Engineer: The target is a DUF2199 domain-containing protein from Alphaproteobacteria.

Target sequence: MRIERHHQRQEHGTDEHAALEEMASSVIRQGPVCAPDCERAKCQHCSRDCPYILQTLSSDPVAHPLEPKIAPLAFEIKKLGVFWPCWSCEGHNDQHNNLLKTPAVWFYASSVIHLRVLGESVADMVFENQLSSPWQLRLCFSDSDNASTTFSLEPVPNGREVTLCALQNDIARIAEQIEARVMRKAESLKGIV

Starting minibinder: MRLIDAFLAELDGLDEEGRETVGARFLRELADRWDPDRFDIDLRFEEDEDGRPSAVVSIRPRQ

The two are predicted to dock like this:
Amino acid sequence: MRIERHHQRQEHGTDEHAALEEMASSVIRQGPVCAPDCERAKCQHCSRDCPYILQTLSSDPVAHPLEPKIAPLAFEIKKLGVFWPCWSCEGHNDQHNNLLKTPAVWFYASSVIHLRVLGESVADMVFENQLSSPWQLRLCFSDSDNASTTFSLEPVPNGREVTLCALQNDIARIAEQIEARVMRKAESLKGIV
Amino acid sequence: MRLIDAFLAELDGLDEEGRETVGARFLRELADRWDPDRFDIDLRFEEDEDGRPSAVVSIRPRQ
Repeated sequence: MRIERHHQRQEHGTDEHAALEEMASSVIRQGPVCAPDCERAKCQHCSRDCPYILQTLSSDPVAHPLEPKIAPLAFEIKKLGVFWPCWSCEGHNDQHNNLLKTPAVWFYASSVIHLRVLGESVADMVFENQLSSPWQLRLCFSDSDNASTTFSLEPVPNGREVTLCALQNDIARIAEQIEARVMRKAESLKGIV
Repeated sequence: MRLIDAFLAELDGLDEEGRETVGARFLRELADRWDPDRFDIDLRFEEDEDGRPSAVVSIRPRQ
């Protein structure tokens, strides 16, 4: 039986190159990152340490508050210009100080190539021993007409004991490096296609 | 998003065996876009809170 490959690099090289170019050129370098009408960003340099992120990056900060320790990562993912964060969590312990919920940023994306660049950029940090845990991309699909395909960046639940504090340090390290790493990875992958 | 949109369109109305067949093809196509020496990719079919089928793909760095 013949095995067929639908997405050979040669057949999709032009589309892949365009997506890599888009990712390299879409970083929000001027103007607000959190919201198009954010006047505070104009006055205080729009950056991941902005004190107003919690109020401006969330579309409904009362019902869906953005938590302080995840906010820098949600900001940097939004800043790449090709991802739209929709939910996040900084992680939580239970009443016995055991890890109950790992951190995550959930976001929309329109390109599998953009997701590859993001995932490889974070994975390079794992391979360089800069993170306490492996981090993964999850792609969640539903056949419901009302469901939106969402993606998440989150630690791997692999049975390894890891503290919430260690994972929150990973958040900070990813947020610090992800823009530069994404730009380098997109450039490197353009050379392959 | 052609790969993802095509996958979602093929899942509609399939039974468990059909979803596994389409899912296996989707995983092979997705894996062609990622370095297999650096990543593990797996697919699970789940039900959402409404009992509707959903699919979850995890893309993890190898060890």

Analyst: Every structure and binding outcome here comes from computation rather than measurement.

Engineer: What does W34Y+F39Y do? The binder's loop residue Trp34 rests against target Leu115, Arg116, Gly119 and Leu137, and its strand residue Phe39 against Glu120 and Ala123.

Analyst: It is predicted to bind much worse than the starting baseline, with no reliable placement. Tyrosine may cover less of the target helix than tryptophan, and its hydroxyl may crowd position 39, but the effects can't be separated.

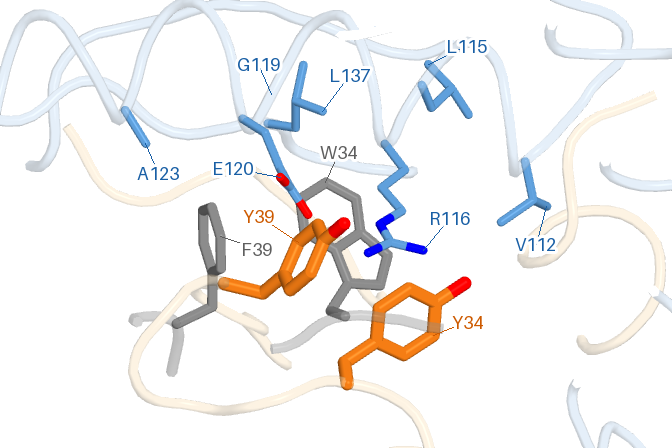
W34Y+F39Y overlaid on the baseline pose near target Leu115, Arg116, Glu120 and Ala123, with old side chains gray, new ones orange and target residues blue. Throughout, dashed lines are the polar contacts of just the one model drawn; only those that persist from model to model count as bonds in the text.

Engineer: And S54D+A55E, in the binder's second strand? Ser54 grazes target Phe141 and Ser142, while Ala55 lies against Phe141 and pairs with its backbone.

Analyst: Predicted binding is worse, and the pose is uncertain. Charges may be costly beside this hydrophobic ring.

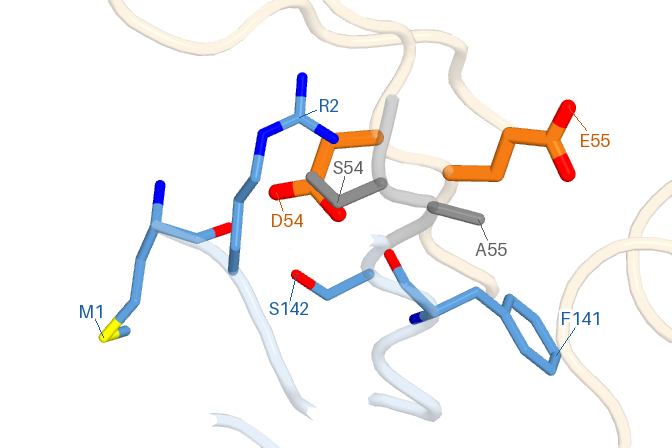
S54D+A55E near target Phe141 and Ser142.

Engineer: M1F+R62D changes both ends of the binder. Met1 contacts target Ala109, Ser110, Ser111 and Phe151; Arg62 only brushes Phe127.

Analyst: This design is predicted to bind worse. Without a dependable pose, neither the rigid ring nor the reversed charge can be singled out.

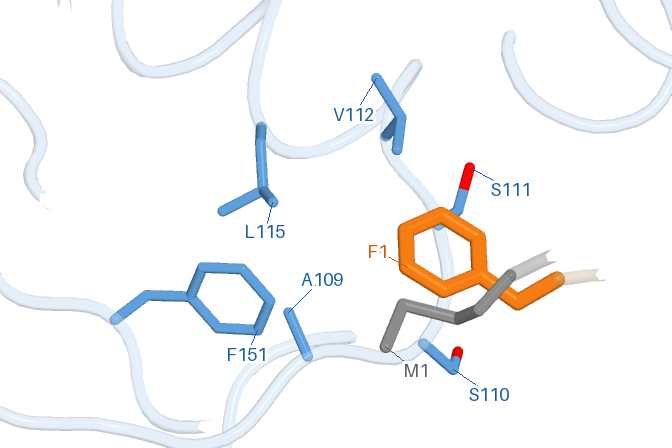
M1F near target Ala109, Ser110, Ser111 and Phe151.

Engineer: What about W34R alone, replacing the binder's ring beside target Leu115, Arg116, Gly119 and Leu137?

Analyst: Much worse binding is predicted, with no trustworthy arrangement. Arginine probably fails to replace the broad aromatic surface, and it may repel target Arg116.

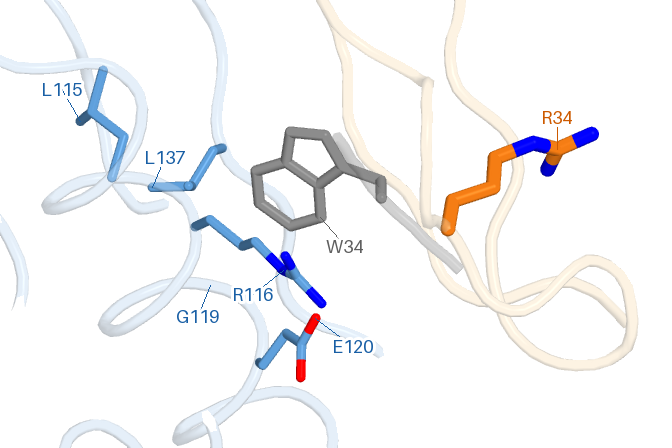
W34R overlaid on the baseline pose near target Leu115, Arg116, Gly119 and Leu137.

Engineer: How does S54T fare, given binder Ser54's faint contact with target Phe141 and Ser142?

Analyst: Predicted binding is about the same, so the baseline stays. Thr54 meets target Cys140 and binder Gln63 reaches Pro134, while binder Met1 leaves Ser111. The extra methyl seems to fit without adding much.

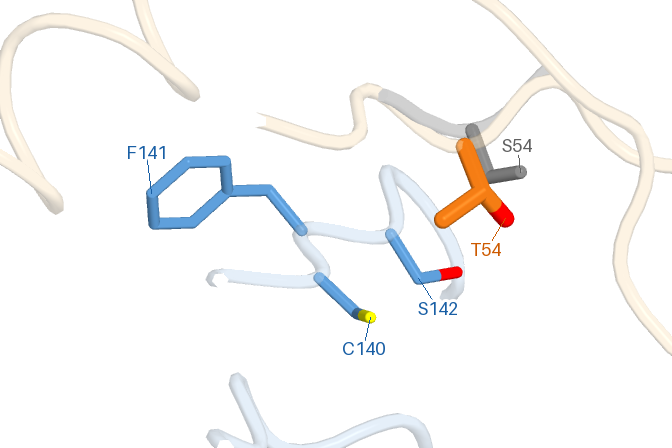
S54T beside target Cys140, Phe141 and Ser142.

Engineer: Take L3I+F39Y. Leu3, in the binder's first helix, has no lasting target contact, and Phe39 sits on target Glu120 and Ala123.

Analyst: The pair is predicted to bind worse and cannot be placed confidently. Both designs containing Tyr39 suffer, which casts suspicion on its hydroxyl, though each has another mutation.

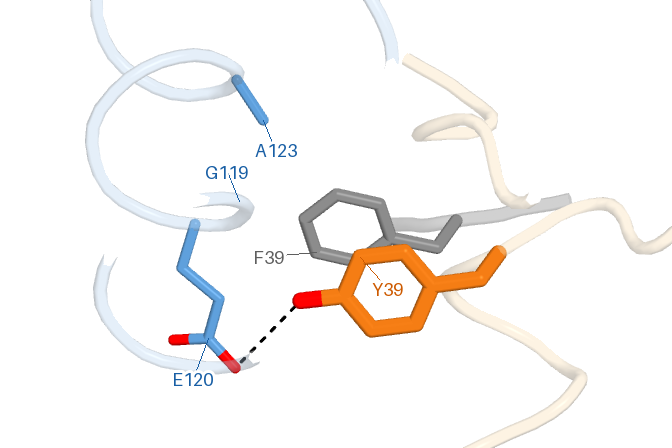
F39Y near target Gly119, Glu120 and Ala123.

Engineer: What happens with D32A? Asp32, ending the binder's second helix, skims target Arg9.

Analyst: It is predicted to bind better and becomes the baseline. Ala32 makes no persistent contact, and binder Arg38 loses its salt bridge to target Glu120, so the contacts don't explain the gain. Alanine may simply suit the helix better.

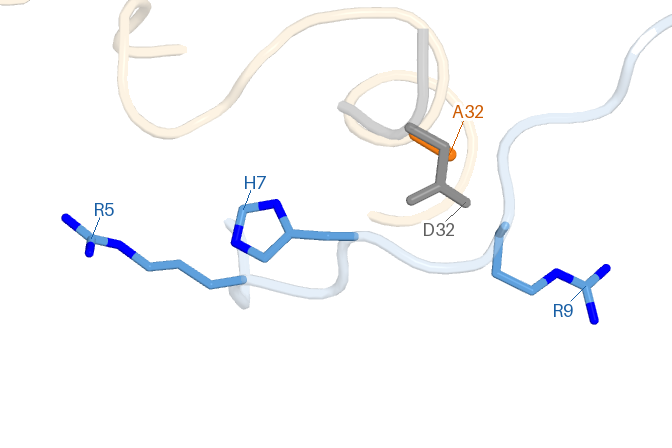
D32A near target Arg5, His7 and Arg9.

Engineer: And R33G+S58N? The binder's loop residue Arg33 forms a salt bridge with target Glu16 and a backbone hydrogen bond to Arg116. Its strand residue Ser58 lightly touches Gln136, Leu137 and Arg138.

Analyst: Predicted binding is better, and both mutations join the baseline. Gly33 gives up the salt bridge but keeps the backbone bond, Asn58 hydrogen-bonds to target Arg138, and binder Trp34 leaves Leu137. Glycine's flexibility or asparagine's longer reach could be responsible.

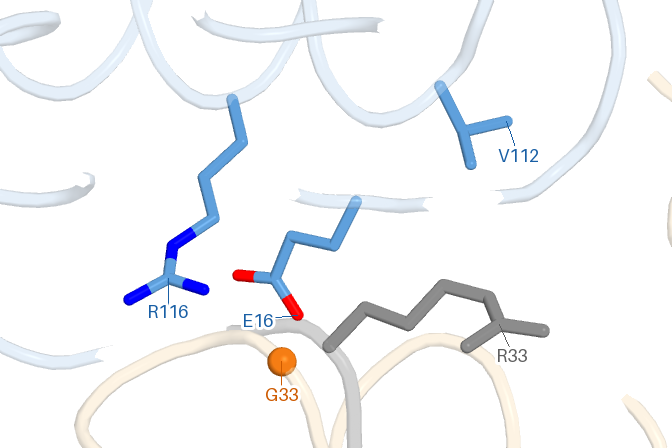
R33G near target Glu16, Val112 and Arg116.

Engineer: What about D42S, in the binder's first strand? Asp42 has no regular contact with the target.

Analyst: The design is predicted to bind better, so Ser42 is carried forward. It lies against target Arg2. A small neutral side chain may let the target's N-terminal segment settle alongside this strand.

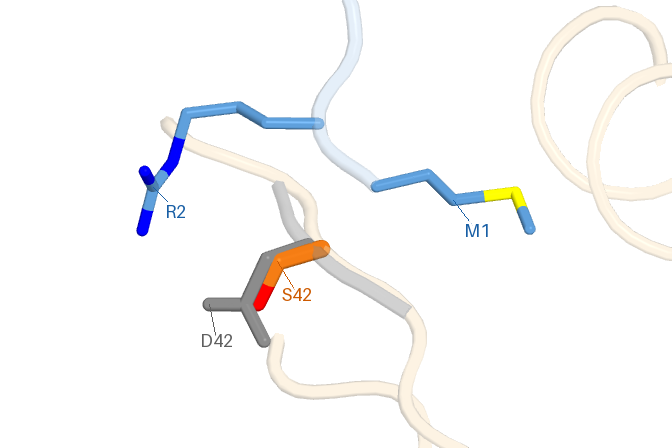
D42S beside target Met1 and Arg2.

Engineer: M1G removes the binder side chain touching target Ser110, Ser111 and Phe151. What follows?

Analyst: There is little change in predicted binding, and the baseline keeps Met1. Gly1 hydrogen-bonds to the backbone of target Ser110. Binder Leu30 gains Val112, Ile4 loses Phe151, and Trp34 trades Leu115 for Glu120. These shifts may offset the missing methionine.

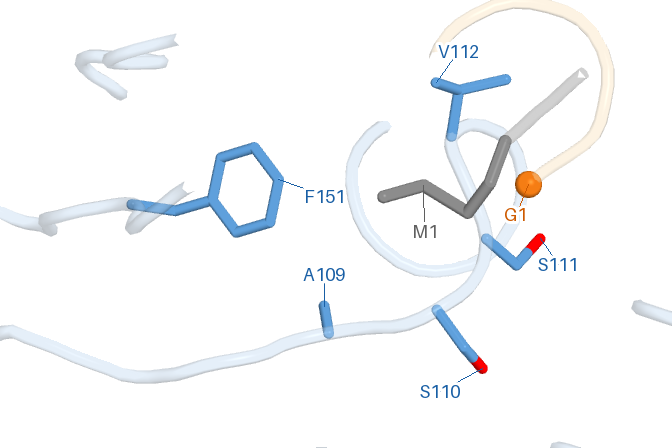
M1G near target Ser110, Ser111 and Phe151.

Engineer: How about I4V+S54T? The binder's helical Ile4 contacts target Val112, Phe141 and Phe151, and Ser54 now rests on Ser142.

Analyst: Better binding is predicted, making this the baseline. Val4 retains only Phe141, while Thr54 touches Cys140 and Ser142. Binder Leu8 gains target Ser142 and Asp143, and Leu30 gains Val112, although the Phe7–Phe141, Trp34–Leu115 and Asn58–Arg138 contacts disappear. Smaller valine may let the helix reseat. S54T alone was neutral, but on an earlier baseline, so the credit remains uncertain.

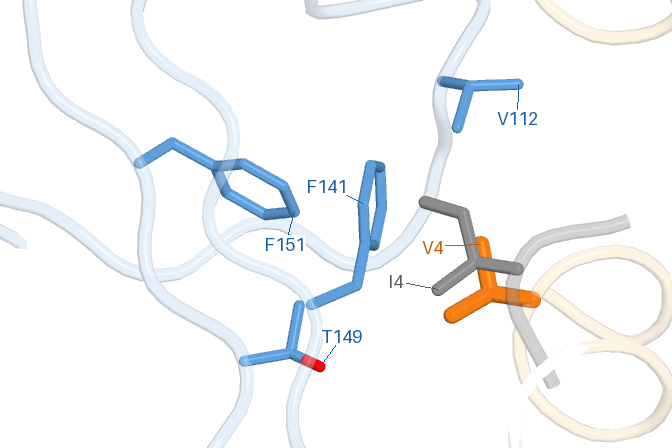
I4V near target Val112, Phe141 and Phe151.

Engineer: And A32S+F45V? Binder Ala32 now lies against target Gln10 and bonds to its backbone, while Phe45, in the first strand, grazes target Met1.

Analyst: This one is predicted to bind much worse. The pose shifts, and neither new residue holds a contact. Binder Leu8 loses target Ser142 and Asp143, and Leu27 loses Met1, while gains include a salt bridge from binder Glu46 to Arg138. Serine might weaken the helix, or valine leave a gap in the binder's packing.

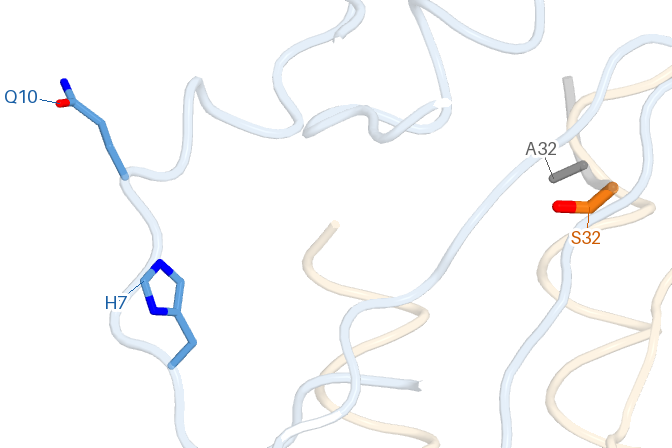
A32S near target His7 and Gln10.

Engineer: What does L8M+I41M do? Binder Leu8 touches target Phe141, Ser142 and Asp143. Ile41, in the first strand, sits against target Ile3 and pairs with its backbone.

Analyst: The prediction is for worse binding. Met8 keeps leucine's contacts, but Met41 disengages, and binder Leu27 and Ala31 lose the target's N-terminus. Binder Glu46 and Val56 reach Arg138, apparently without compensating. The losses suggest that branched isoleucine supports strand pairing better, though I41M isn't isolated.

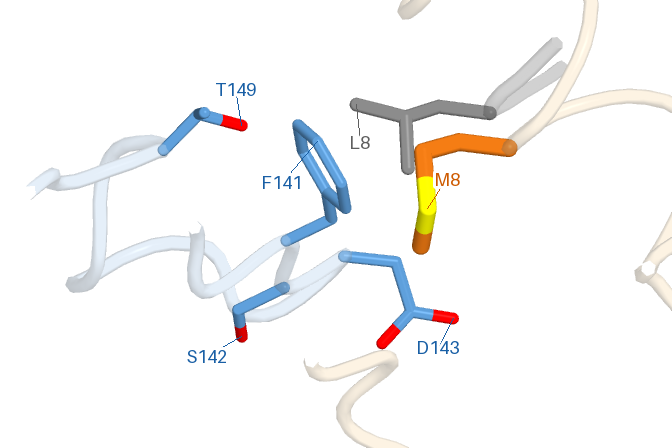
L8M near target Phe141, Ser142 and Asp143.

Engineer: Consider L27F. Leu27, in the binder's second helix, nestles against target Met1, Arg2 and Ile3.

Analyst: Binding is predicted to be much worse. Phe27 has no stable target contact, and binder Ala31 loses Ile3, Ala32 its bond to Gln10, and Leu8 Asp143. The ring is probably too bulky for the space beside the target's N-terminus.

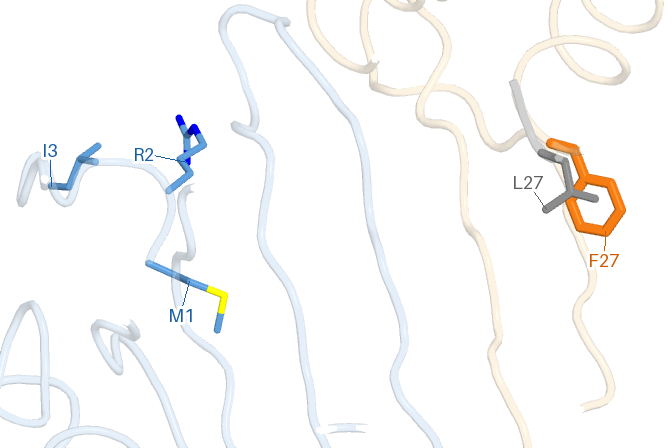
L27F near target Met1, Arg2 and Ile3.

Engineer: And M1I+R38S? Binder Met1 touches target Ser110, Ser111 and Phe151. The loop residue Arg38 forms a salt bridge with Asp124 and lies on Phe127, close to the similarly charged Lys185.

Analyst: The pair is predicted to bind much worse. Ile1 keeps methionine's contacts, adding Ala109 and a backbone bond to Ser110. Ser38 retains Phe127 but loses the salt bridge. Binder Ile41, Ser42 and Asn58 also lose target Ile3, Arg2 and Gln136, respectively. Since position 1 tolerated glycine, removing arginine is the likelier cause, though unproven.

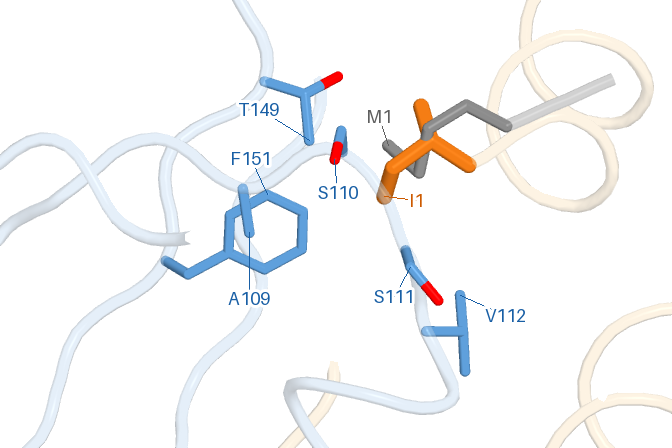
M1I near target Ala109, Ser110, Ser111 and Phe151.

Engineer: Which design is best overall?

Analyst: The one carrying I4V+D32A+R33G+D42S+S54T+S58N. It is predicted to bind much better than the start, with a confidently modelled interface.

Final sequence: MRLVDAFLAELDGLDEEGRETVGARFLRELAAGWDPDRFDISLRFEEDEDGRPTAVVNIRPRQ

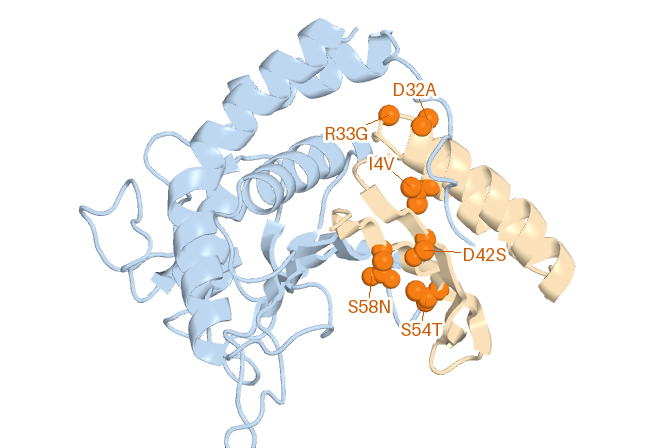
The final complex, with the target pale blue, the binder pale orange and side chains that differ from the start as orange spheres.

Engineer: What does this target want from a binder?

Analyst: The predictions favor backbone pairing along both binder strands. Ala55, Val57 and Ile59 pair with target Phe141, Leu139 and Leu137, while Ile41 and Leu43 pair with target Ile3 and Met1. Hydrophobic binder residues Val4, Leu8, Phe26 and Leu30 gather around target Phe141. Against the target helix, the favored binder residues are aromatic Trp34 and Phe39, with positively charged Arg38 reaching Asp124.

Near the target's N-terminal segment, they favor leucine at binder position 27, alanine at 32 and small, neutral serine at 42. Position 1 looks less demanding. The clearest things to avoid are arginine at 34 and phenylalanine at 27. Acidic residues at 54 and 55, tyrosine at 39, methionine at 41 and serine at 38 also look unfavorable, though that evidence comes only from paired mutations.